A nanobody against a Mytilus C1q domain-containing protein

A tyrosine on a strand, able both to pack with its ring and to hydrogen bond with its hydroxyl, marks this site on a C1q domain-containing protein from Mytilus. The binder is a 122-residue nanobody. All structures here are computed, and each change in binding reflects how a structure-predicting model rates that variant's interface, not a measurement.

Target: MYFVVIFLVSLGGIYSEECNSPSIIQQMKTEVDFLSKRLTALQGKLSSCEAEPSTSAYTAFTATLSSNDVTLSKGEIVKYSRVLTNIGNCYDSATGVFTVKTSGIYSVSVSMMTPPDMSSHLILTKNGQNLVWLYTGGPYHMASQTVHVALKGGDKLSVQQNSGTQLHAYYNLFTAALIKPGTFKNN

Starting design: EVQLQASGGGLVQAGGSLRLSCAASGSNGTIKHMAWYRQSPGKERELVAKSGDGWTYYADSVKGRFTISNDAAKNTVDLQMNSLKPEDTAVYYCNAFVMTIINDEPDSDHVWGQGTQVTVSS

Computed backbone of the complex, before any changes:
């Protein structure tokens, strides 16, 4: 009878020591929990940094004229109707206007060609402000301009006829792509 | 304010020659290229020849017969018309494509001279 009692007390002591061992294990668990939470937060921040732009951050369009020469009056917007790419749906072929959705740095290019008996002077505009000009006067000569500009949501880009009459078919192009999202200033 | 004065038209027999001259005057603007156009009754105005820096262009109907040239000393552009045919009968117009600076920006326009009549009798 007393042998069984002594044995149970000894087992209780063993369990008690392991269960009551101690503030060091609890401190380590607390530290592991804090480090785990910090690791998760850092992984979230890293994922934000490493995440490539979502499809909503991708913006690129390329449009050309089609098979026919286009006649324009002074001040008319060139409507590039042959849309090759319109990722983000920022270009409207019915108006010829590219409307910025995502603020950032954009690469914008215009190329032109005129028929041999015509000349044209075009303007790339932002919200009615003249950015760059293009001119061709030689037979089937091409000109192009490329700019890198900071744009904001709601900004509108278009190509306007300044003078001359015709542009020669699908050799005329308007394209833009978002290089980097963000808020930037032009100098 | 570039102004163009065309001269040298007239009546000539088929196979003959004429020389048209266009004098440019004015103080503002850079001439980027010059051209000669013509318009026959009942037809649209058509390019005859044009000339810019390092290049010339001729309509197929006049190639080999007409020569466009510049005389920088006289501020003129000329059209030498040889081997004239009755179908060359038209009003000939000088044209310049002129670039100006307005409010620190380039602006452009076509400037037209007065027409000069060329009549080629058969």
């Amino acid at each position: 009878m007393y042998f069984v009692v002594i044995f149970l007390v000894s087992l209780g002591g063993i369990y008690s020591e392991e269960c009551n061992s101690p503030s060091i294990i609890q401190q380590m668990k607390t530290e592991v929990d804090f480090l785990s939470k910090r690791l998760t937060a850092l992984q979230g921040k890293l994922s934000s940094c490493e995440a490539e732009p979502s499809t909503s951050a991708y913006t690129a369009f390329t449009a050309t004229l089609s098979s026919n020469d286009v006649t324009l009056s002074k001040g008319e917007i060139v409507k590039y109707s042959r849309v090759l790419t319109n990722i983000g749906n920022c270009y409207d072929s019915a108006t010829g206007v590219f409307t910025v959705k995502t603020s950032g740095i954009y690469s914008v290019s215009v190329s032109m060609m005129t028929p041999p008996d015509m000349s044209s002077h075009l303007i790339l505009t932002k919200n009615g402000q003249n950015l760059v000009w293009l001119y061709t006067g030689g037979p089937y000569h091409m000109a192009s301009q490329t700019v890198h500009v900071a744009l904001k949501g709601g900004d509108k880009l278009s190509v306007q006829q300044n003078s001359g009459t015709q542009l020669h078919a699908y050799y005329n192009l308007f394209t833009a792509a978002l290089i980097k999202p963000g808020t930037f200033k032009n100098n | 304010e570039v102004q163009l004065q065309a001269s040298g038209g007239g009546l000539v027999q088929a196979g003959g020659s004429l020389r048209l001259s266009c004098a440019a005057s004015g103080s503002n603007g850079t001439i980027k290229h010059m051209a000669w156009y013509r318009q026959s009754p009942g037809k649209e105005r058509e390019l005859v020849a044009k000339s810019g820096d390092g290049w010339t262009y001729y309509a197929d109907s006049v190639k080999g017969r007409f020569t466009i040239s510049n005389d920088a000393a006289k501020n003129t552009v000329d059209l030498q018309m040889n081997s004239l045919k009755p179908e060359d009968t038209a009003v000939y117009y000088c044209n310049a494509f002129v670039m100006t600076i307005i409010n620190d920006e380039p602006d452009s326009d076509h400037v037209w001279g007065q027409g000069t009549q060329v009549t080629v009798s058969s």

Numbering is sequential along each chain, not an antibody scheme. At the start, the binder's CDR1 meets that tyrosine, Tyr135. CDR2 lies against the target loops at Pro116 to Met118 and Gly137 to His141, while CDR3 reaches the target's His121, Asn130, Trp133, Asn162 and Ser163. Each step makes substitutions in the running best, initially the starting design, and is compared with it.

Step 1. In CDR2, tryptophan 55 to phenylalanine with tyrosine 57 to arginine is predicted to be tolerated, with little net change. The smaller ring still covers the target's Gly137 to Pro139 but no longer reaches His141. Arg57 trades packing on the target's Pro116 and Pro139 for a salt bridge with Asp117. Gains and losses may cancel, and the running best stays.

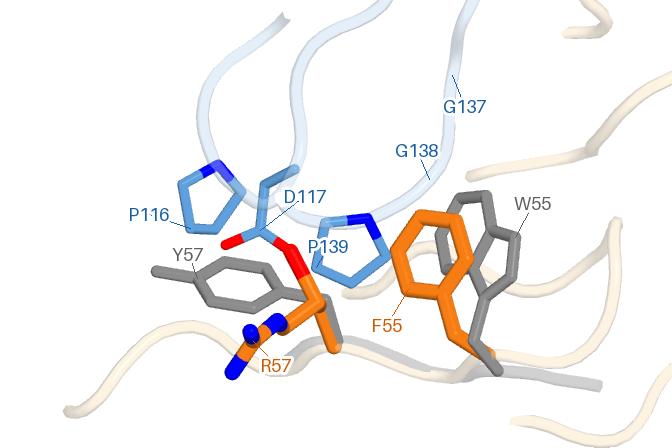
Tryptophan 55 to phenylalanine and tyrosine 57 to arginine near target Asp117 and Pro139, the old binder laid onto the new pose, with old side chains gray, new ones orange and target residues blue. Throughout, dashed lines are the polar contacts of just the one model drawn; the discussion ignores those that don't recur across predictions.

Step 2. Glutamate 105 to aspartate and aspartate 109 to tryptophan, both in CDR3, are predicted to be severely damaging. Glu105 normally hydrogen bonds to the target's Asn130 and packs on Trp133, while Asp109 only grazes Ser163. The variant cannot be placed reliably, so neither lost reach nor added bulk can be singled out.

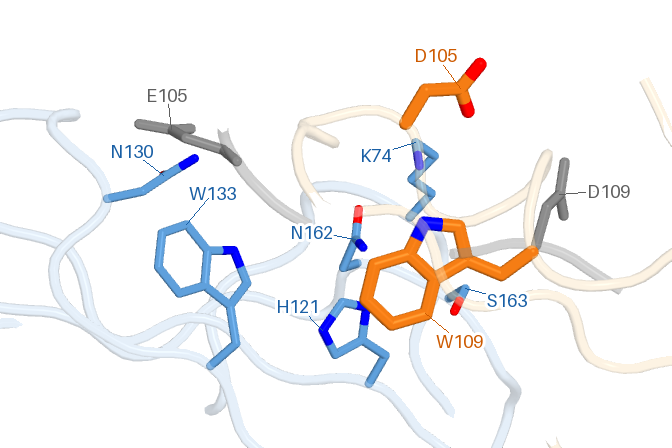
Glutamate 105 to aspartate and aspartate 109 to tryptophan, laid onto the earlier pose near target Asn130, Trp133 and Ser163.

Step 3. With serine 108 to glycine in CDR3, the nanobody is predicted to bind better. Serine hydrogen bonds to the target's His121, Asn162 and Ser163; glycine bonds to His121 and Ser163 through its backbone alone. The hydroxyl therefore seems dispensable, perhaps because its bonds do not repay the cost of shedding water. Gly108 is carried forward.

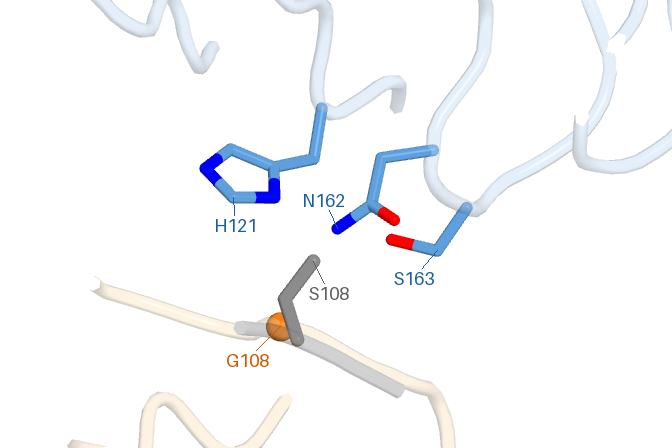
Serine 108 to glycine beside target His121, Asn162 and Ser163.

Step 4. Tyrosine 57 to isoleucine in CDR2, with glycine 108 to proline, is predicted to bind far worse, and no dependable pose emerges. Proline lacks an amide hydrogen and restricts the backbone, which could disrupt bonding to the target's His121 and Ser163. Losing the tyrosine ring from the target's Pro116 and Pro139 may also contribute.

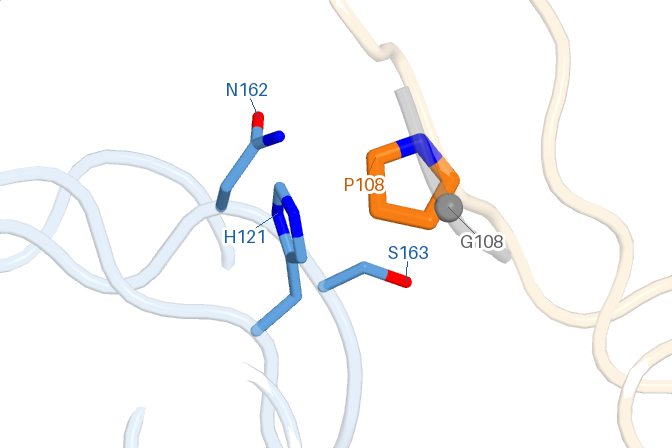
Glycine 108 to proline near target His121, Asn162 and Ser163.

Step 5. Methionine 99 to phenylalanine in CDR3 is predicted to be damaging. Either side chain packs on the target's His121 and Tyr135, so the local contacts do not explain the drop. Elsewhere, the binder's His33 and Tyr37 lose their packing on target Gly137 and Met118. Met99 remains.

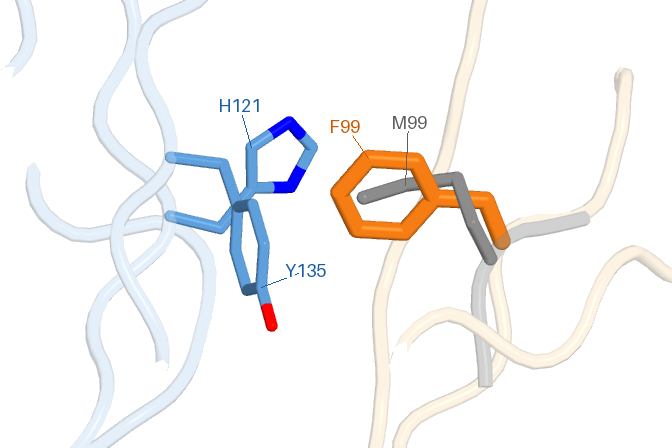
Methionine 99 to phenylalanine beside target His121 and Tyr135.

Step 6. The CDR2 pair lysine 50 to phenylalanine and tryptophan 55 to asparagine is predicted to be very damaging, leaving the binding geometry uncertain. Phenylalanine cannot replace the lysine's hydrogen bonds to the target backbone at Pro116 and Gly137, and asparagine offers little surface to the loop around Pro139. Either loss could be responsible.

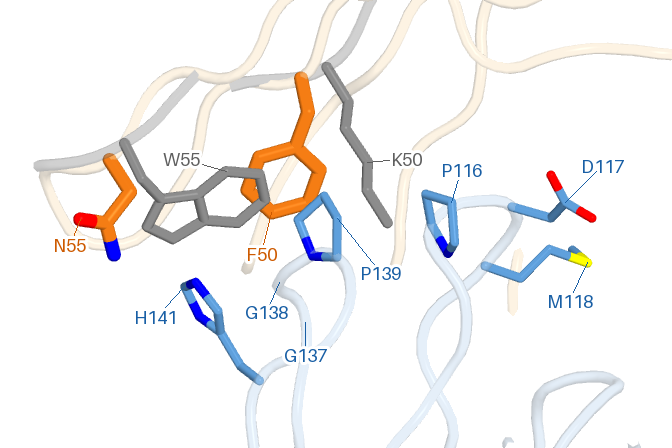
Lysine 50 to phenylalanine and tryptophan 55 to asparagine near target Pro116, Gly137 and Pro139.

Step 7. Lysine 32 to tyrosine in CDR1, together with aspartate 109 to tyrosine in CDR3, is predicted to bind worse. Tyr32 packs on the target's Tyr135 as lysine does, and Tyr109 still only brushes Ser163. The rings find no new partners, while the binder's His33 and Tyr37 lose packing. Neither substitution is kept.

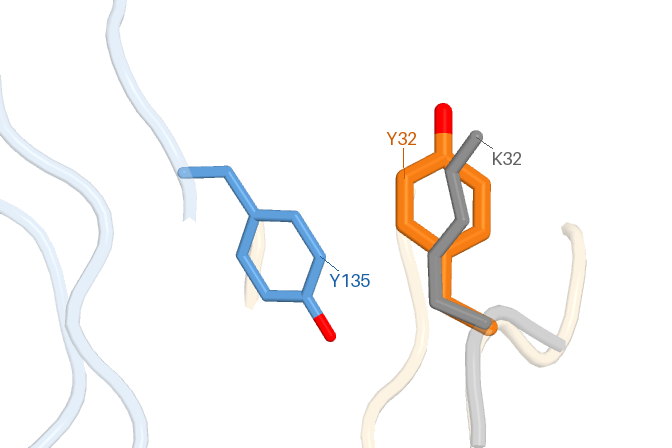
Lysine 32 to tyrosine beside target Tyr135.

Step 8. Glycine 108 to threonine is predicted to be damaging. Threonine restores the serine-like hydrogen bonds to the target's His121, Asn162 and Ser163 and packs on His121, while the binder's Met99 loses contact with that histidine. As in step 3, the inference is that a hydroxyl here costs more than it returns.

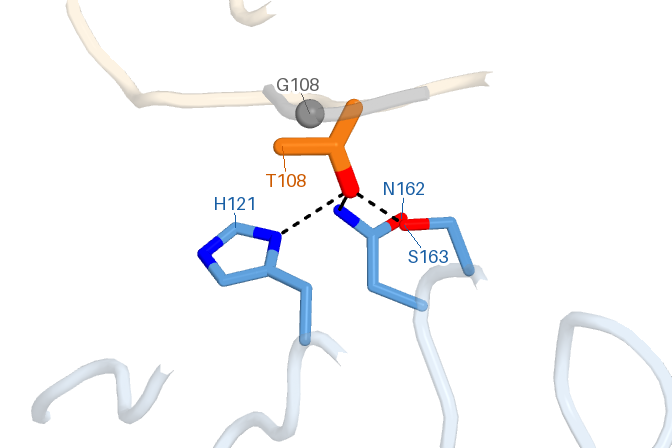
Glycine 108 to threonine among target His121, Asn162 and Ser163.

Step 9. Glycine 108 to valine is predicted to be tolerated, binding about as well as the running best. Valine packs on the target's His121 and keeps a backbone bond to Ser163. It is shaped much like threonine, which suggests that polarity, more than size, accounts for step 8. Gly108 stays.

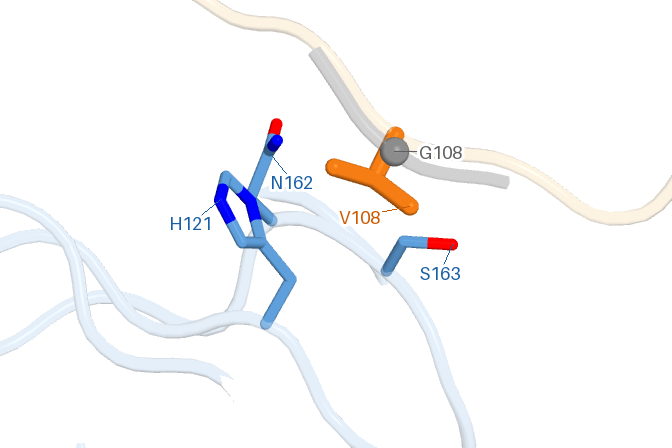
Glycine 108 to valine among target His121, Asn162 and Ser163.

Step 10. Combining lysine 32 to leucine in CDR1 with aspartate 107 to tryptophan in CDR3 is predicted to bind much worse, and the model settles on no convincing complex. Lys32 normally packs on the target's Tyr135, and Asp107 hydrogen bonds to Asn162. A bulky indole may suit that polar spot poorly, though leucine's share is unknown.

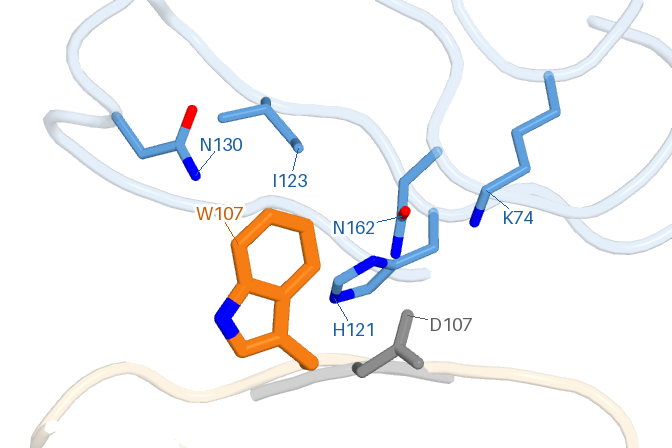
Aspartate 107 to tryptophan near target Lys74, Asn130 and Asn162.

Step 11. Histidine 33 to glutamate in CDR1, with histidine 110 to phenylalanine in CDR3, is predicted to be advantageous. Glu33 keeps the hydrogen bond to the target's Tyr135 and adds one to Ser119, as suits a carboxylate facing hydroxyls. Phe110 exchanges a hydrogen bond to Ser119 for packing on it and on target Gly164. The credit cannot be divided, and both enter the running best.

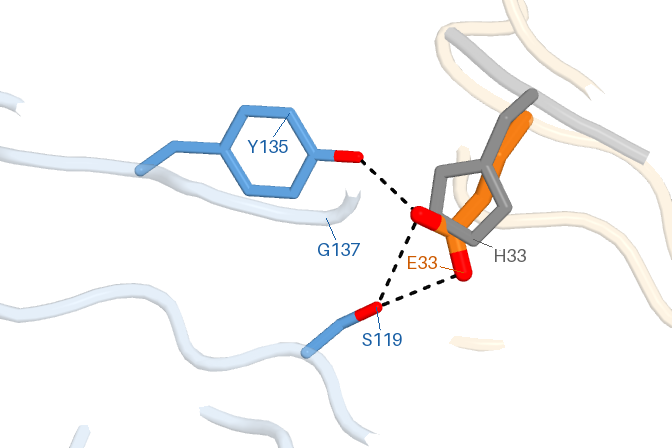
Histidine 33 to glutamate near target Ser119, Tyr135 and Gly137.

Step 12. Glutamate 33 to asparagine with glycine 108 to threonine is predicted to bind worse. Asn33 still bonds to the target's Ser119 and Tyr135, and Thr108 repeats its earlier contacts, but the binder's Lys50 and Tyr57 stop packing on target Asp117. Threonine is already unfavorable alone in step 8, so this says little about asparagine.

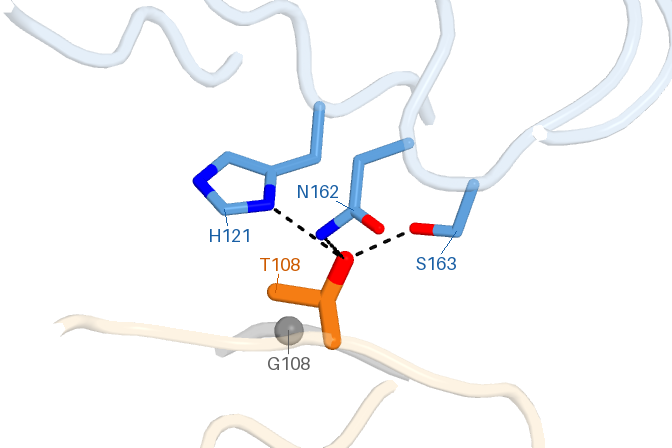
Glycine 108 to threonine near target His121, Asn162 and Ser163.

Step 13. On its own, tryptophan 55 to lysine is predicted to be severely damaging, with no trustworthy pose. The indole lies across the target's Gly137, Gly138, Pro139 and His141. Glycines expose flat backbone and proline presents a ring, a surface that plausibly suits an aromatic face far better than a flexible, charged chain.

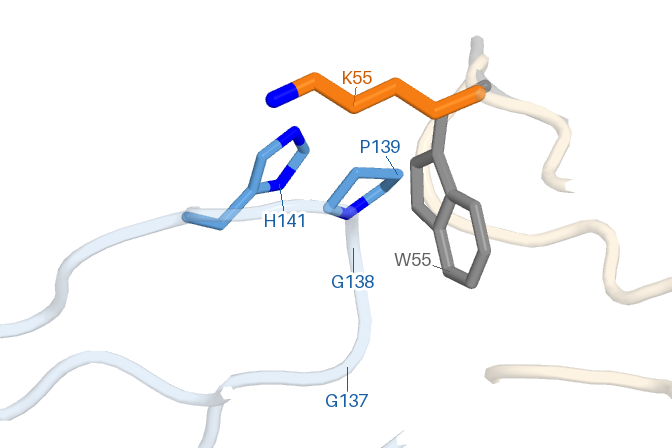
Tryptophan 55 to lysine, laid onto the earlier pose near target Gly137, Gly138, Pro139 and His141.

Step 14. Methionine 99 to phenylalanine with glycine 108 to alanine is predicted to bind better. Phe99 packs on the target's His121 and Tyr135, where methionine in this background touches only His121. Ala108 adds a methyl against His121 and retains the backbone bond to Ser163. Given step 5, either alanine supplies the gain or phenylalanine depends on its changed surroundings. Both are carried forward.

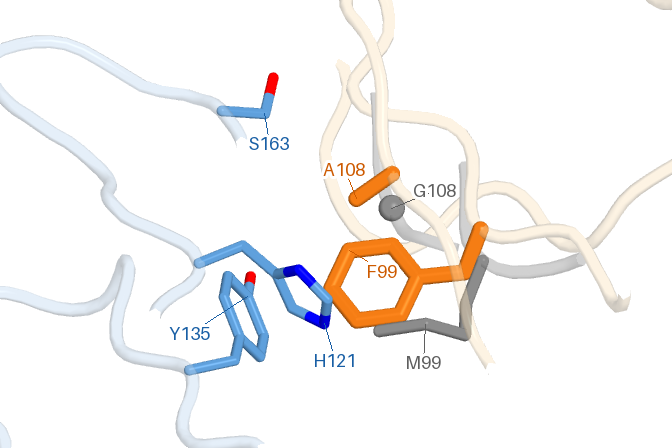
Glycine 108 to alanine and methionine 99 to phenylalanine beside target His121, Tyr135 and Ser163.

Step 15. Glutamate 33 to aspartate plus phenylalanine 99 to leucine is predicted to be strongly damaging. The shorter acid keeps its hydrogen bonds to the target's Ser119 and Tyr135 but no longer packs on the tyrosine, and Leu99 makes no lasting contact. Both withdraw packing from Tyr135, a plausible cause.

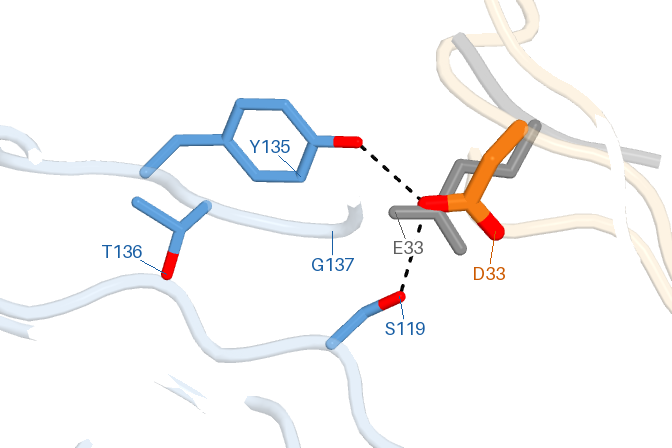
Glutamate 33 to aspartate near target Ser119 and Tyr135.

Step 16. With tyrosine 57 to histidine and glutamate 105 to leucine, the design is predicted to bind far worse. His57 preserves packing on the target's Pro116, Asp117 and Pro139 and adds a hydrogen bond to Asp117. Leu105 still touches target Trp133 but cannot bond to Asn130. That is the visible loss, though the pairing leaves the cause open.

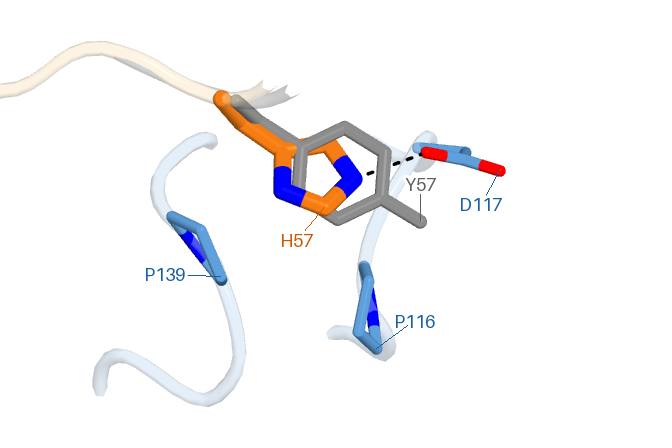
Tyrosine 57 to histidine beside target Pro116, Asp117 and Pro139.

Step 17. In CDR3, phenylalanine 99 to isoleucine and aspartate 107 to threonine are predicted to be very damaging. Ile99 leaves the target's Tyr135 and scarcely meets His121, while Thr107 loses the hydrogen bond to Asn162. The binder's Pro106 also loses its backbone bond to target Trp133, suggesting a broader loosening of the loop.

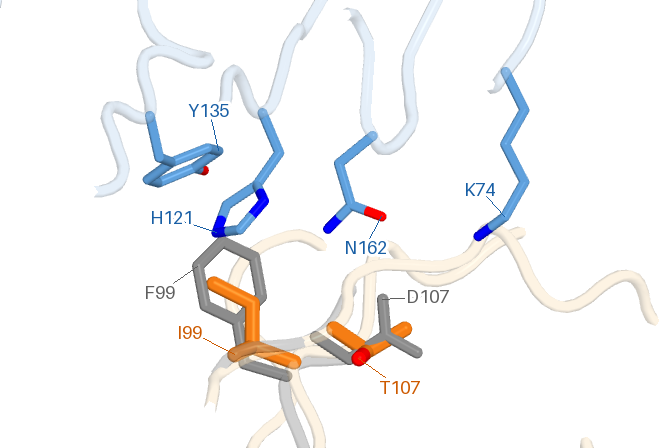
Aspartate 107 to threonine and phenylalanine 99 to isoleucine near target Lys74, His121, Tyr135 and Asn162.

Step 18. Tryptophan 55 to tyrosine with glutamate 105 to aspartate is predicted to bind worse. Tyr55 gains a hydrogen bond to the target's Tyr135 but gives up His141, and Asp105 keeps its contacts with Asn130 and Trp133. Reduced loop coverage may matter, though step 1 tolerates it, so the contacts do not settle the cause.

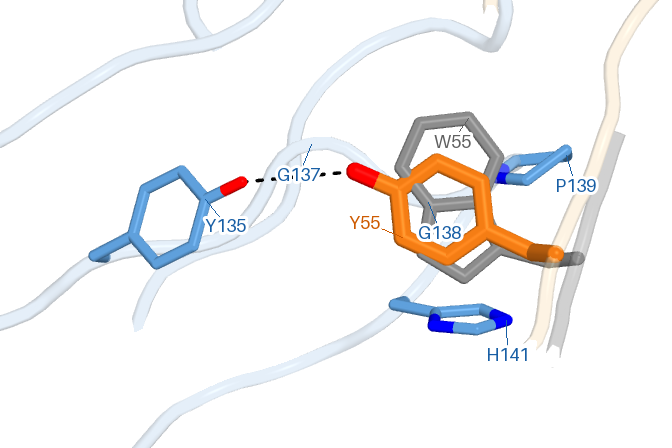
Tryptophan 55 to tyrosine near target Tyr135, Pro139 and His141.

The overall best is the design from step 14, which differs from the start by Glu33, Phe99, Ala108 and Phe110. It is predicted to bind far better than the starting design, with a confidently modelled interface.

Final design: EVQLQASGGGLVQAGGSLRLSCAASGSNGTIKEMAWYRQSPGKERELVAKSGDGWTYYADSVKGRFTISNDAAKNTVDLQMNSLKPEDTAVYYCNAFVFTIINDEPDADFVWGQGTQVTVSS

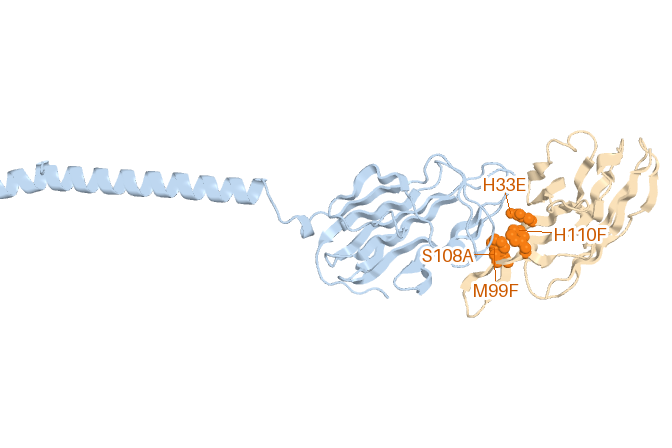
The final complex, with the target pale blue, the binder pale orange and side chains that differ from the start as orange spheres.

The predictions favor a binder that surrounds the target's Tyr135, with packing from Lys32, Phe97 and Phe99, and a glutamate at 33 that bonds to both Tyr135 and Ser119. Phe99 is favored only in the later background, alongside Ala108. At binder position 108, beside target His121, they favor a small side chain without a hydroxyl, or glycine, leaving the backbone free to bond to Ser163. In CDR2 they favor a broad aromatic at 55, preferably tryptophan, over the target's glycine and proline loop. The modelled interface also retains Tyr57 on target Pro116 and Pro139, Phe110 on Gly164, and hydrogen bonds from Lys50 to the target backbone, Glu105 to Asn130 and Asp107 to Asn162, though no substitution tests these positions alone.

The clearest choices to avoid are lysine at 55 and serine or threonine at 108. Paired substitutions also caution against proline at 108, branched aliphatic residues at 99, large rings at 109, and removing the charged groups at 50, 105 or 107.